# Side-chain swaps in an antibody against a dynein light chain

A glutamine projecting from a helix is the landmark of this site on dynein light chain from Plagiorchiida. Beside it lie a strand near the N terminus and several loops. The binder is an antibody Fv, and the labels heavy-chain and light-chain below always refer to the antibody. All structures and binding effects here are computed predictions, not experimental findings.

Target sequence: MPAPVLQKTDMSQDLTKEATKRIQELMDQLKDPQRVGLQLKQEFDKVHGRAWHCVVGRDFHSFISYEKGTFLDVACGDYNFILFKSGSA

Starting design: VH: QVQLQESGPGLVKPSETLSVTCTVSGGSINSIDYYWGWIRQPPGKGLEWIGSIVVGVIEYYNPSLKSRVTISVDTSKNQFSLKLSSVTAADTAVYYCARLDLGLISRDIPPSRESLYHWGQGTLVTVSS VL: DIQMTQSPSTLSASVGDSVTITCRASQSISSRLAWYQQKPGKAPKLLIYKASTLDSGVPSRFSGSGSGTEFTLTISSLQPDDFATYYCQQLYTGLWTFGQGTKLEIK

Predicted structure:
Amino acid sequence: MPAPVLQKTDMSQDLTKEATKRIQELMDQLKDPQRVGLQLKQEFDKVHGRAWHCVVGRDFHSFISYEKGTFLDVACGDYNFILFKSGSA
Amino acid sequence: QVQLQESGPGLVKPSETLSVTCTVSGGSINSIDYYWGWIRQPPGKGLEWIGSIVVGVIEYYNPSLKSRVTISVDTSKNQFSLKLSSVTAADTAVYYCARLDLGLISRDIPPSRESLYHWGQGTLVTVSS
Amino acid sequence: DIQMTQSPSTLSASVGDSVTITCRASQSISSRLAWYQQKPGKAPKLLIYKASTLDSGVPSRFSGSGSGTEFTLTISSLQPDDFATYYCQQLYTGLWTFGQGTKLEIK
Repeated sequence: MPAPVLQKTDMSQDLTKEATKRIQELMDQLKDPQRVGLQLKQEFDKVHGRAWHCVVGRDFHSFISYEKGTFLDVACGDYNFILFKSGSA
Repeated sequence: QVQLQESGPGLVKPSETLSVTCTVSGGSINSIDYYWGWIRQPPGKGLEWIGSIVVGVIEYYNPSLKSRVTISVDTSKNQFSLKLSSVTAADTAVYYCARLDLGLISRDIPPSRESLYHWGQGTLVTVSS
Repeated sequence: DIQMTQSPSTLSASVGDSVTITCRASQSISSRLAWYQQKPGKAPKLLIYKASTLDSGVPSRFSGSGSGTEFTLTISSLQPDDFATYYCQQLYTGLWTFGQGTKLEIK
């Protein structure tokens, strides 16, 4: 699978590295972006607290309200992964 | 205004290691908003991308050079460096460092009033006996 | 690895002409392509990114188009300052390959 390409983030360097590396690993293992997005969200909920969201697609724009320091936009080939934590309601 | 300046050895003997350093002023290298890259151009020839990094996150290398190339970062000096091992005459080139804003590639970042790509002036490194 | 092929390699034109330079990718790169201008002895200058968006300060006589595998740079009403070498670069994979260049010469 192609290496991930960072497009936008407000995460720390350490969290960005963790998420980017995990997307690459899951894409290499599962090869199915839908399954990768689901598993990435589930793992982040367990490790970093709820509630995380992952949007996966080829060609879209997004405008999302998110908790400060939790937004990531990474491309892997034609697929773009948006990962973020929702703010409290 | 960010400025990039290469400094290099001028002359390197075959089989040795070529080393070039990019000094950055007017902005911090320790940021995830930018790619920091190395490009070279043999005299009279085209541009060749060597590699780039997002500091503390990920590194990308030209596959044809990957076995001989290292990019390193010294955040305390605000510098990043290129090392190319086992050089030959084919490695004679002008070496450029560059900063690339994420806006260059991101689909959701709106156009900026500043240029998204900043180059150093280049430094010639000659590989010769 | 994605290969970028420019055509023509050399192009002769007169001031006031309009010219088109083509860049082809060996596989789809969506719209993740940049165009650069380089004059002798100088670092390249970014003209266009994301296939069609002009960088800050670039004259509107430069335009880009295309997506997928075929891209064009068009320079309308050539000025003396436009005679230079032009490069495309793919920014799709992080392995940012340049085309071989197109030299635009005065006729």

Residues are numbered sequentially along each chain, without an antibody numbering scheme. Each candidate is built on, and compared with, the best design so far, called the incumbent.

## 1. Heavy-chain Asn30Asp + Asp108Phe

Heavy-chain Asn30 hydrogen-bonds to target Gln13. Heavy-chain Asp108 bonds to target His61 but lies near the like-charged target Asp73. With both swaps, predicted binding comes out weaker than for the incumbent.

Asp30 keeps its bond, and Phe108 rests against target Lys8 and Asp73. Heavy-chain Val54, Leu102 and Arg107 lose contacts with the target strand. A bulky nonpolar ring may suit these charged neighbours poorly, although neither swap is tested alone.

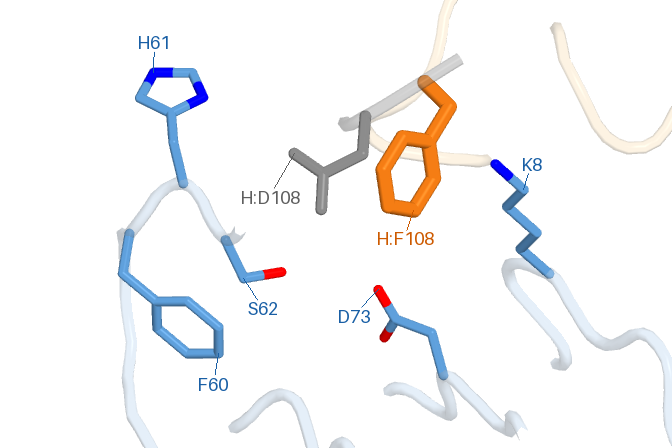
Heavy-chain Asp108Phe near target Lys8, His61 and Asp73, with the old side chain gray, the new one orange and target residues blue. Only one of the repeated predictions is pictured each time, with dashes for its possible hydrogen bonds; the text goes by what most predictions agree on, which may be fewer bonds.

## 2. Heavy-chain Ser31His + Asp108Gln

Heavy-chain Ser31 has no persistent contact, while heavy-chain Asp108 sits by target His61 and Asp73. Against the incumbent, the predicted result is roughly a tie.

His31 only grazes target Gln13. Gln108 removes the charge repulsion and hydrogen-bonds to target Ser62 and Asp73, but heavy-chain Arg107 loses its salt bridge to that aspartate. Gains and losses may cancel.

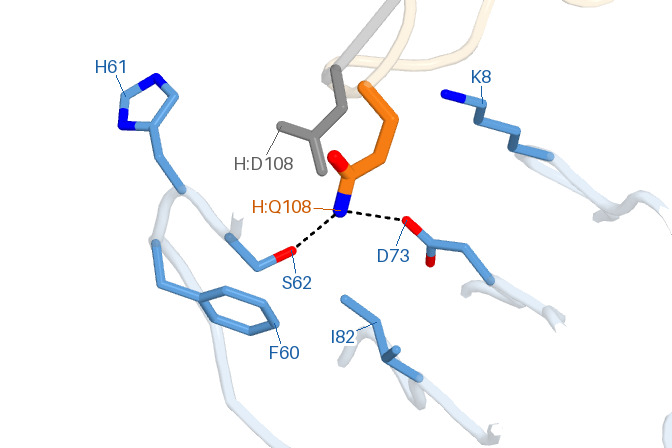
Heavy-chain Asp108Gln with target Lys8, Ser62 and Asp73.

## 3. Heavy-chain Val54Asp + light-chain Tyr92Lys

Heavy-chain Val54 touches target Leu6. Light-chain Tyr92 lies against target Gly77 and Asp78, hydrogen-bonding to the latter. These swaps bring a large decline in predicted binding.

The candidate cannot be placed reliably on the target, so its contacts are unknown. Putting a charge beside a leucine and removing an aromatic ring are both plausible causes.

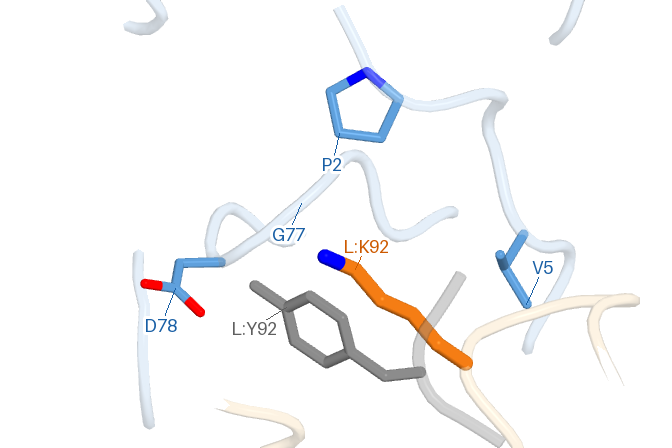
Light-chain Tyr92Lys, laid onto the earlier design's pose, near target Gly77 and Asp78.

## 4. Heavy-chain Ile32Leu + light-chain Thr93Ser

Heavy-chain Ile32 rests against target Thr9 and Gln13, and light-chain Thr93 brushes target Ala3 and Val5. Binding is expected to increase, and this candidate becomes the incumbent.

Leu32 keeps the same partners and Ser93 remains peripheral, while light-chain Tyr92 gains contact with target Pro2. Both swaps remove branching next to the backbone, which may let the loops settle better. Their separate contributions are unresolved.

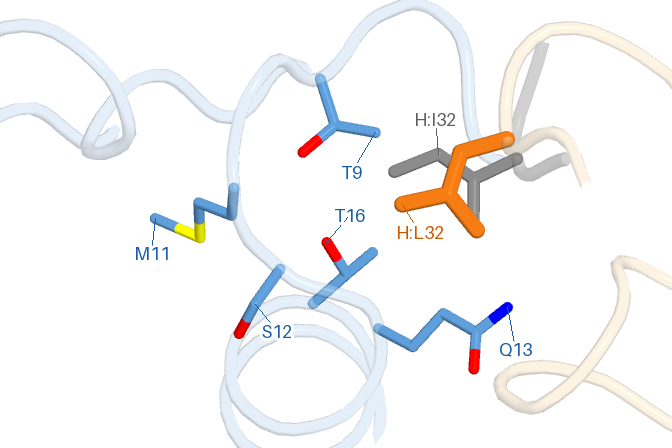
Heavy-chain Ile32Leu beside target Thr9 and Gln13.

## 5. Heavy-chain Asp108Glu

Heavy-chain Asp108 still lies close to the negative charge of target Asp73. This swap leaves the predicted interaction about unchanged and is not kept.

The longer Glu108 forms a salt bridge with target Lys8. The pairing looks favorable, but water may compete with it enough to leave little net gain.

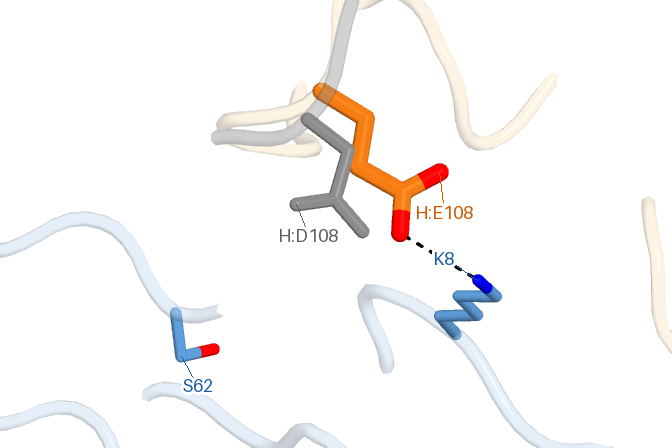
Heavy-chain Asp108Glu with target Lys8 and Ser62.

## 6. Heavy-chain Leu100Met

Heavy-chain Leu100, in CDR-H3, makes no lasting contact with the target. With methionine here, computed binding comes out stronger, and the swap is carried forward.

Met100 does not engage the target either, although light-chain Ser93 now meets target Pro2. The contacts do not really explain the gain; an indirect effect on loop shape is possible.

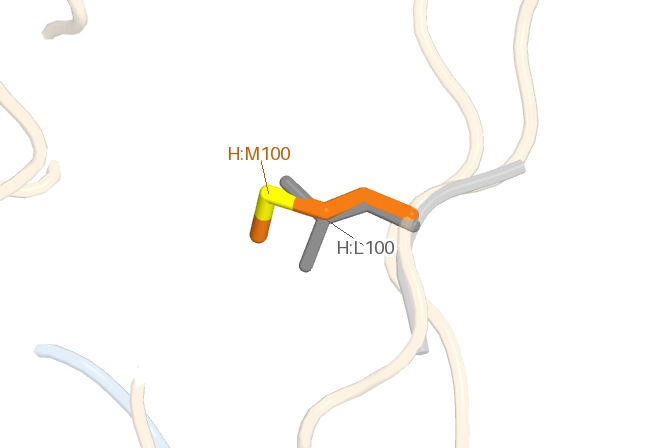
Heavy-chain Leu100Met, with no target residue close enough to be drawn.

## 7. Heavy-chain Arg107Pro + light-chain Arg32Lys

Heavy-chain Arg107 forms a salt bridge with target Asp73 and hydrogen-bonds to target Gln7, Asn80 and the Phe60 backbone. Light-chain Arg32 bonds to target Asn80 and the Gly77 backbone. The predicted comparison is about even, so the incumbent stays.

Pro107 gives up the arginine's network, and Lys32 bonds to target Gln7 instead of its former partners. Either the network contributes less than its extent suggests, or the lysine compensates.

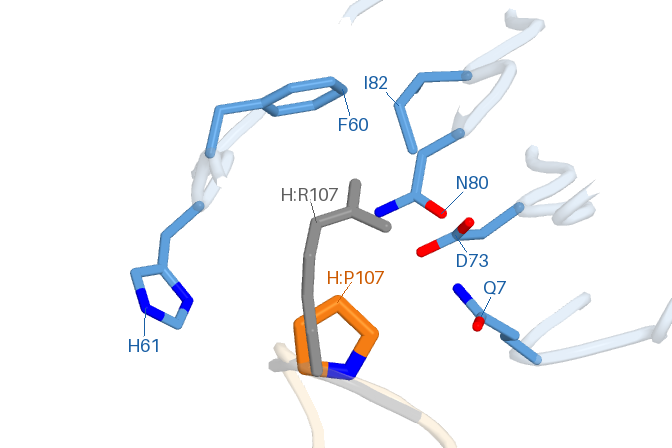
Heavy-chain Arg107Pro among target Gln7, Phe60, Asp73 and Asn80.

## 8. Light-chain Ser93Tyr

Light-chain Ser93 touches target Pro2. Introducing tyrosine gives a decline in modelled binding.

Tyr93 reaches target Gly77 as well, but heavy-chain Val57, Tyr60 and Ile105 lose contacts with target Gln13, Pro4 and Val5, respectively. The large ring probably shifts the target away from a better fit.

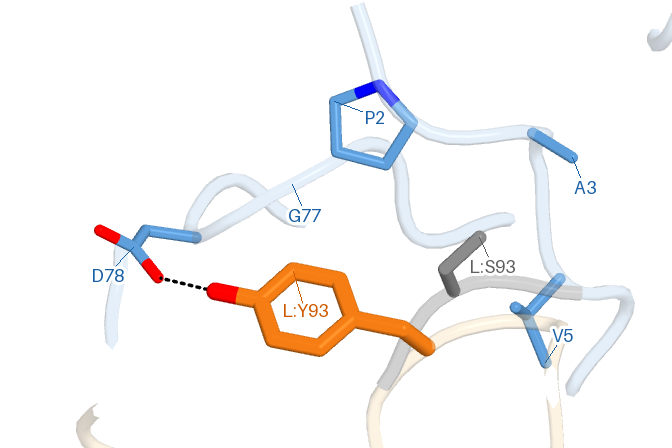
Light-chain Ser93Tyr near target Pro2 and Gly77.

## 9. Heavy-chain Ile58Leu + heavy-chain Ile105Leu + light-chain Arg32Lys

Heavy-chain Ile58 meets target Thr20. Heavy-chain Ile105 contacts target Val5, and its backbone bonds to target Gln7. Light-chain Arg32 bonds to target Gly77 and Asn80. Binding is expected to rise above the incumbent's, and all three swaps are retained.

Both leucines preserve the nonpolar contacts. Lys32 again bonds to target Gln7, while position 105 and heavy-chain Arg107 lose their bonds to it. A better fit along the strand is plausible, but no single swap can take the credit.

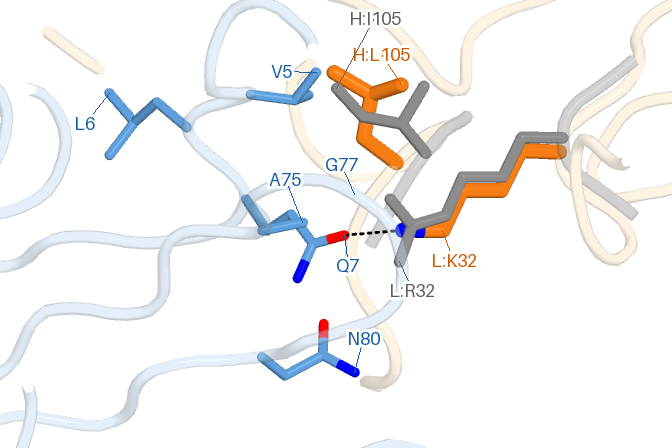
Light-chain Arg32Lys and heavy-chain Ile105Leu with target Val5, Gln7, Gly77 and Asn80.

## 10. Heavy-chain Tyr35Asn

Heavy-chain Tyr35 hydrogen-bonds to the backbone of target Leu6. This swap greatly weakens the predicted interaction.

Asn35 holds no stable contact, and light-chain Lys32, Tyr92 and Trp96 lose their contacts with target Gln7, Pro2 and Val5, respectively. Asparagine is polar but probably too short to reach the strand, which suggests that the tyrosine helps position this whole segment.

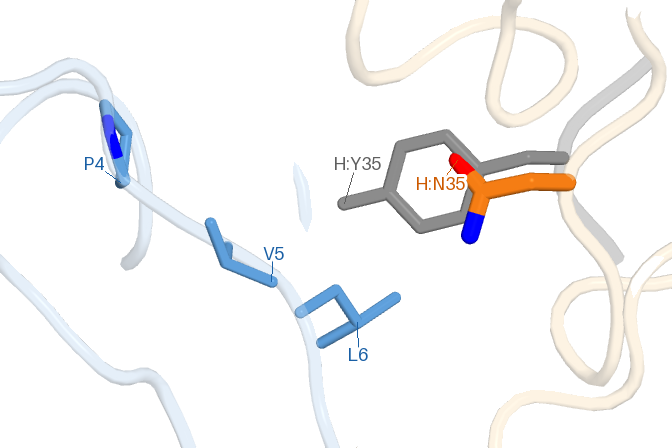
Heavy-chain Tyr35Asn beside target Pro4, Val5 and Leu6.

## 11. Light-chain Gly94Leu

Light-chain Gly94 makes a backbone-to-backbone hydrogen bond with target Ala3. With leucine here, predicted binding comes out weaker than for the incumbent.

Leu94 touches target Val5, but the backbone bond disappears, as does the hold of heavy-chain Tyr60 on target Pro4. Having no side chain probably lets glycine bring the two backbones together.

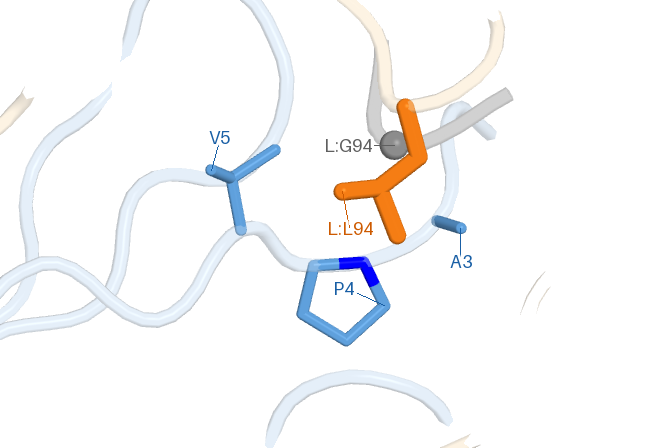
Light-chain Gly94Leu near target Ala3, Pro4 and Val5.

## 12. Heavy-chain Tyr60Asp + light-chain Tyr92Ile

Heavy-chain Tyr60 covers target Ala3 and Pro4 and bonds to the Pro4 backbone. Light-chain Tyr92 spans target Pro2, Gly77 and Asp78. In predicted binding, the advantage goes to the incumbent.

Asp60 merely skims target Ala3, and Ile92 retains only target Gly77. Each tyrosine offers a broad ring along with hydrogen bonding, a combination neither replacement appears to reproduce. The loss cannot be divided between them.

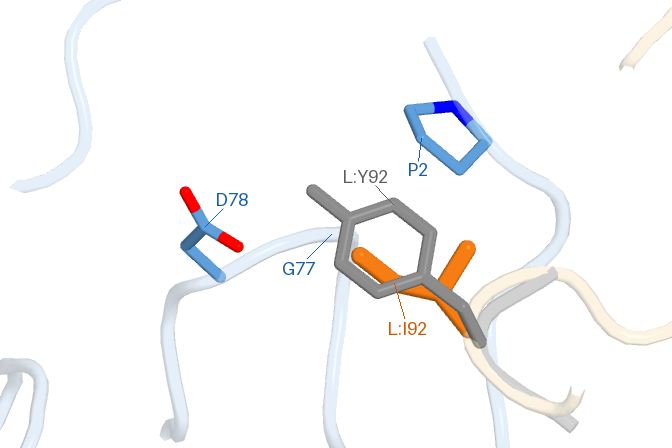
Light-chain Tyr92Ile with target Pro2, Gly77 and Asp78.

## 13. Light-chain Tyr92His + Gly94Asp

Light-chain Tyr92 links target Pro2 to the Asp78 loop, and light-chain Gly94 bonds to the target Ala3 backbone. Together, these swaps produce a steep drop in computed binding.

His92 still bonds to target Asp78 but loses the ring's other contacts. Asp94 touches target Ala3 without the backbone bond, and heavy-chain Leu105 and light-chain Trp96 release target Val5. This fits a preference for glycine at 94, although the histidine may share the cost.

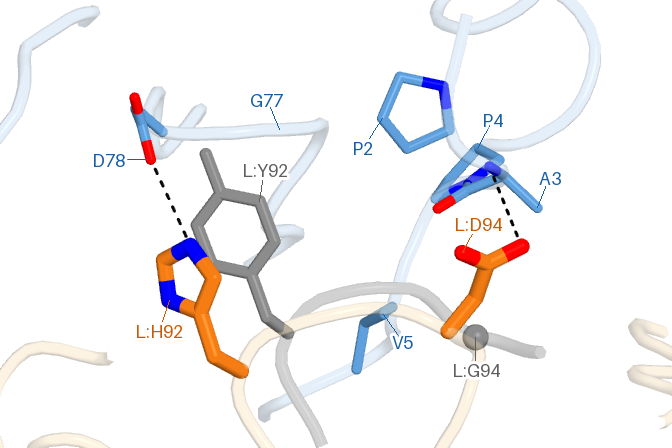
Light-chain Tyr92His + Gly94Asp near target Pro2, Ala3, Val5 and Asp78.

## 14. Heavy-chain Leu32Ile + Leu105Phe

Heavy-chain Leu32 contacts target Thr9 and Gln13, and heavy-chain Leu105 contacts target Val5. Binding is expected to stay about level, and neither swap is adopted.

The restored Ile32 keeps the same partners, while Phe105 extends to target Gln7. Both positions seem to accept more than one hydrophobic shape, unless opposing effects cancel.

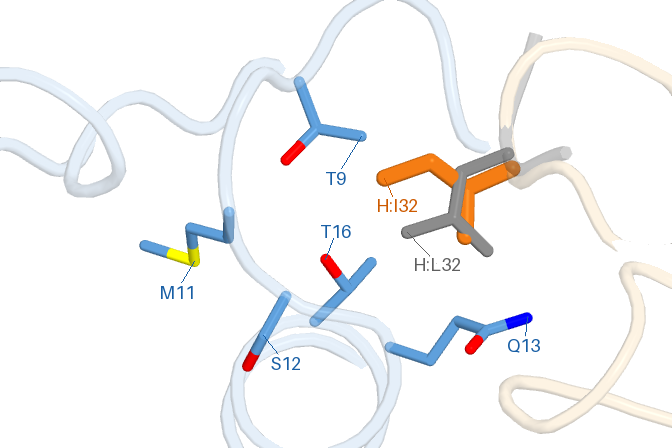
Heavy-chain Leu32Ile beside target Thr9 and Gln13.

## 15. Heavy-chain Arg107Lys

Heavy-chain Arg107 lies against target Phe60 and Asn80 and pairs with target Asp73. This swap leaves the predicted interaction essentially as it is, and the incumbent stands.

Lys107 makes only glancing contacts and forms no salt bridge, while backbone-mediated bonds to target Gln7 and Ala3 appear elsewhere. As with proline at this position, the arginine's network appears replaceable.

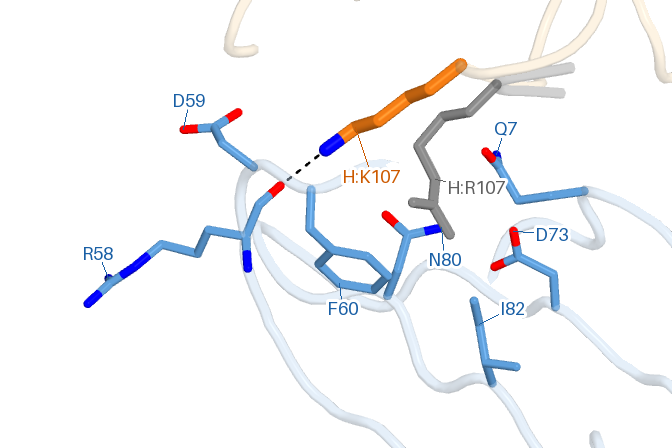
Heavy-chain Arg107Lys near target Gln7, Phe60, Asp73 and Asn80.

## What the predictions favor

The best design is candidate 9, predicted to bind far better than the start and with a confidently modelled interface. It carries heavy-chain Ile32Leu + Ile58Leu + Leu100Met + Ile105Leu and light-chain Arg32Lys + Thr93Ser.

Final design: VH: QVQLQESGPGLVKPSETLSVTCTVSGGSINSLDYYWGWIRQPPGKGLEWIGSIVVGVLEYYNPSLKSRVTISVDTSKNQFSLKLSSVTAADTAVYYCARMDLGLLSRDIPPSRESLYHWGQGTLVTVSS VL: DIQMTQSPSTLSASVGDSVTITCRASQSISSKLAWYQQKPGKAPKLLIYKASTLDSGVPSRFSGSGSGTEFTLTISSLQPDDFATYYCQQLYSGLWTFGQGTKLEIK

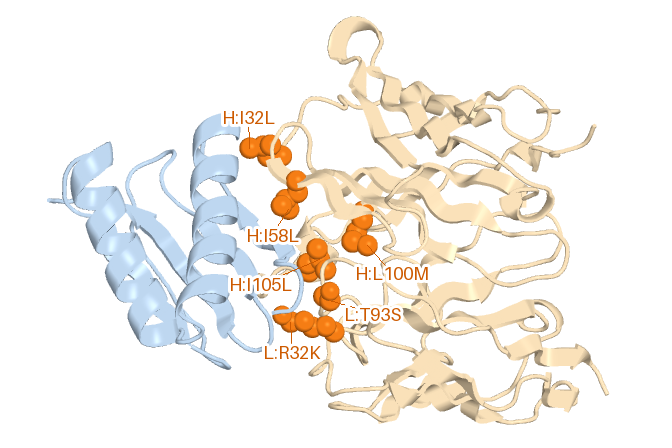
The final complex, with the target pale blue, the binder pale orange and side chains that differ from the start as orange spheres.

The predictions favor a close grip on the target's N-terminal segment, from Pro2 to Gln7. The clearest requirements are heavy-chain Tyr35, which reaches the target Leu6 backbone, and light-chain Gly94, which pairs with target Ala3. Heavy-chain Tyr60 and light-chain Tyr92 also look worth keeping, although they were changed only alongside other swaps.

Around these anchors, the favored design has hydrophobic side chains at heavy-chain 32, 54, 58 and 105, methionine at heavy-chain 100, a small residue at light-chain 93 and a lysine at light-chain 32 that bonds to target Gln7. Heavy-chain 107 and 108 tolerate several polar alternatives without predicted gain.

The changes to avoid are shortening the anchoring tyrosines, adding bulk at light-chain 93 or 94 and, less certainly, placing a charge at heavy-chain 54 or a nonpolar ring at heavy-chain 108.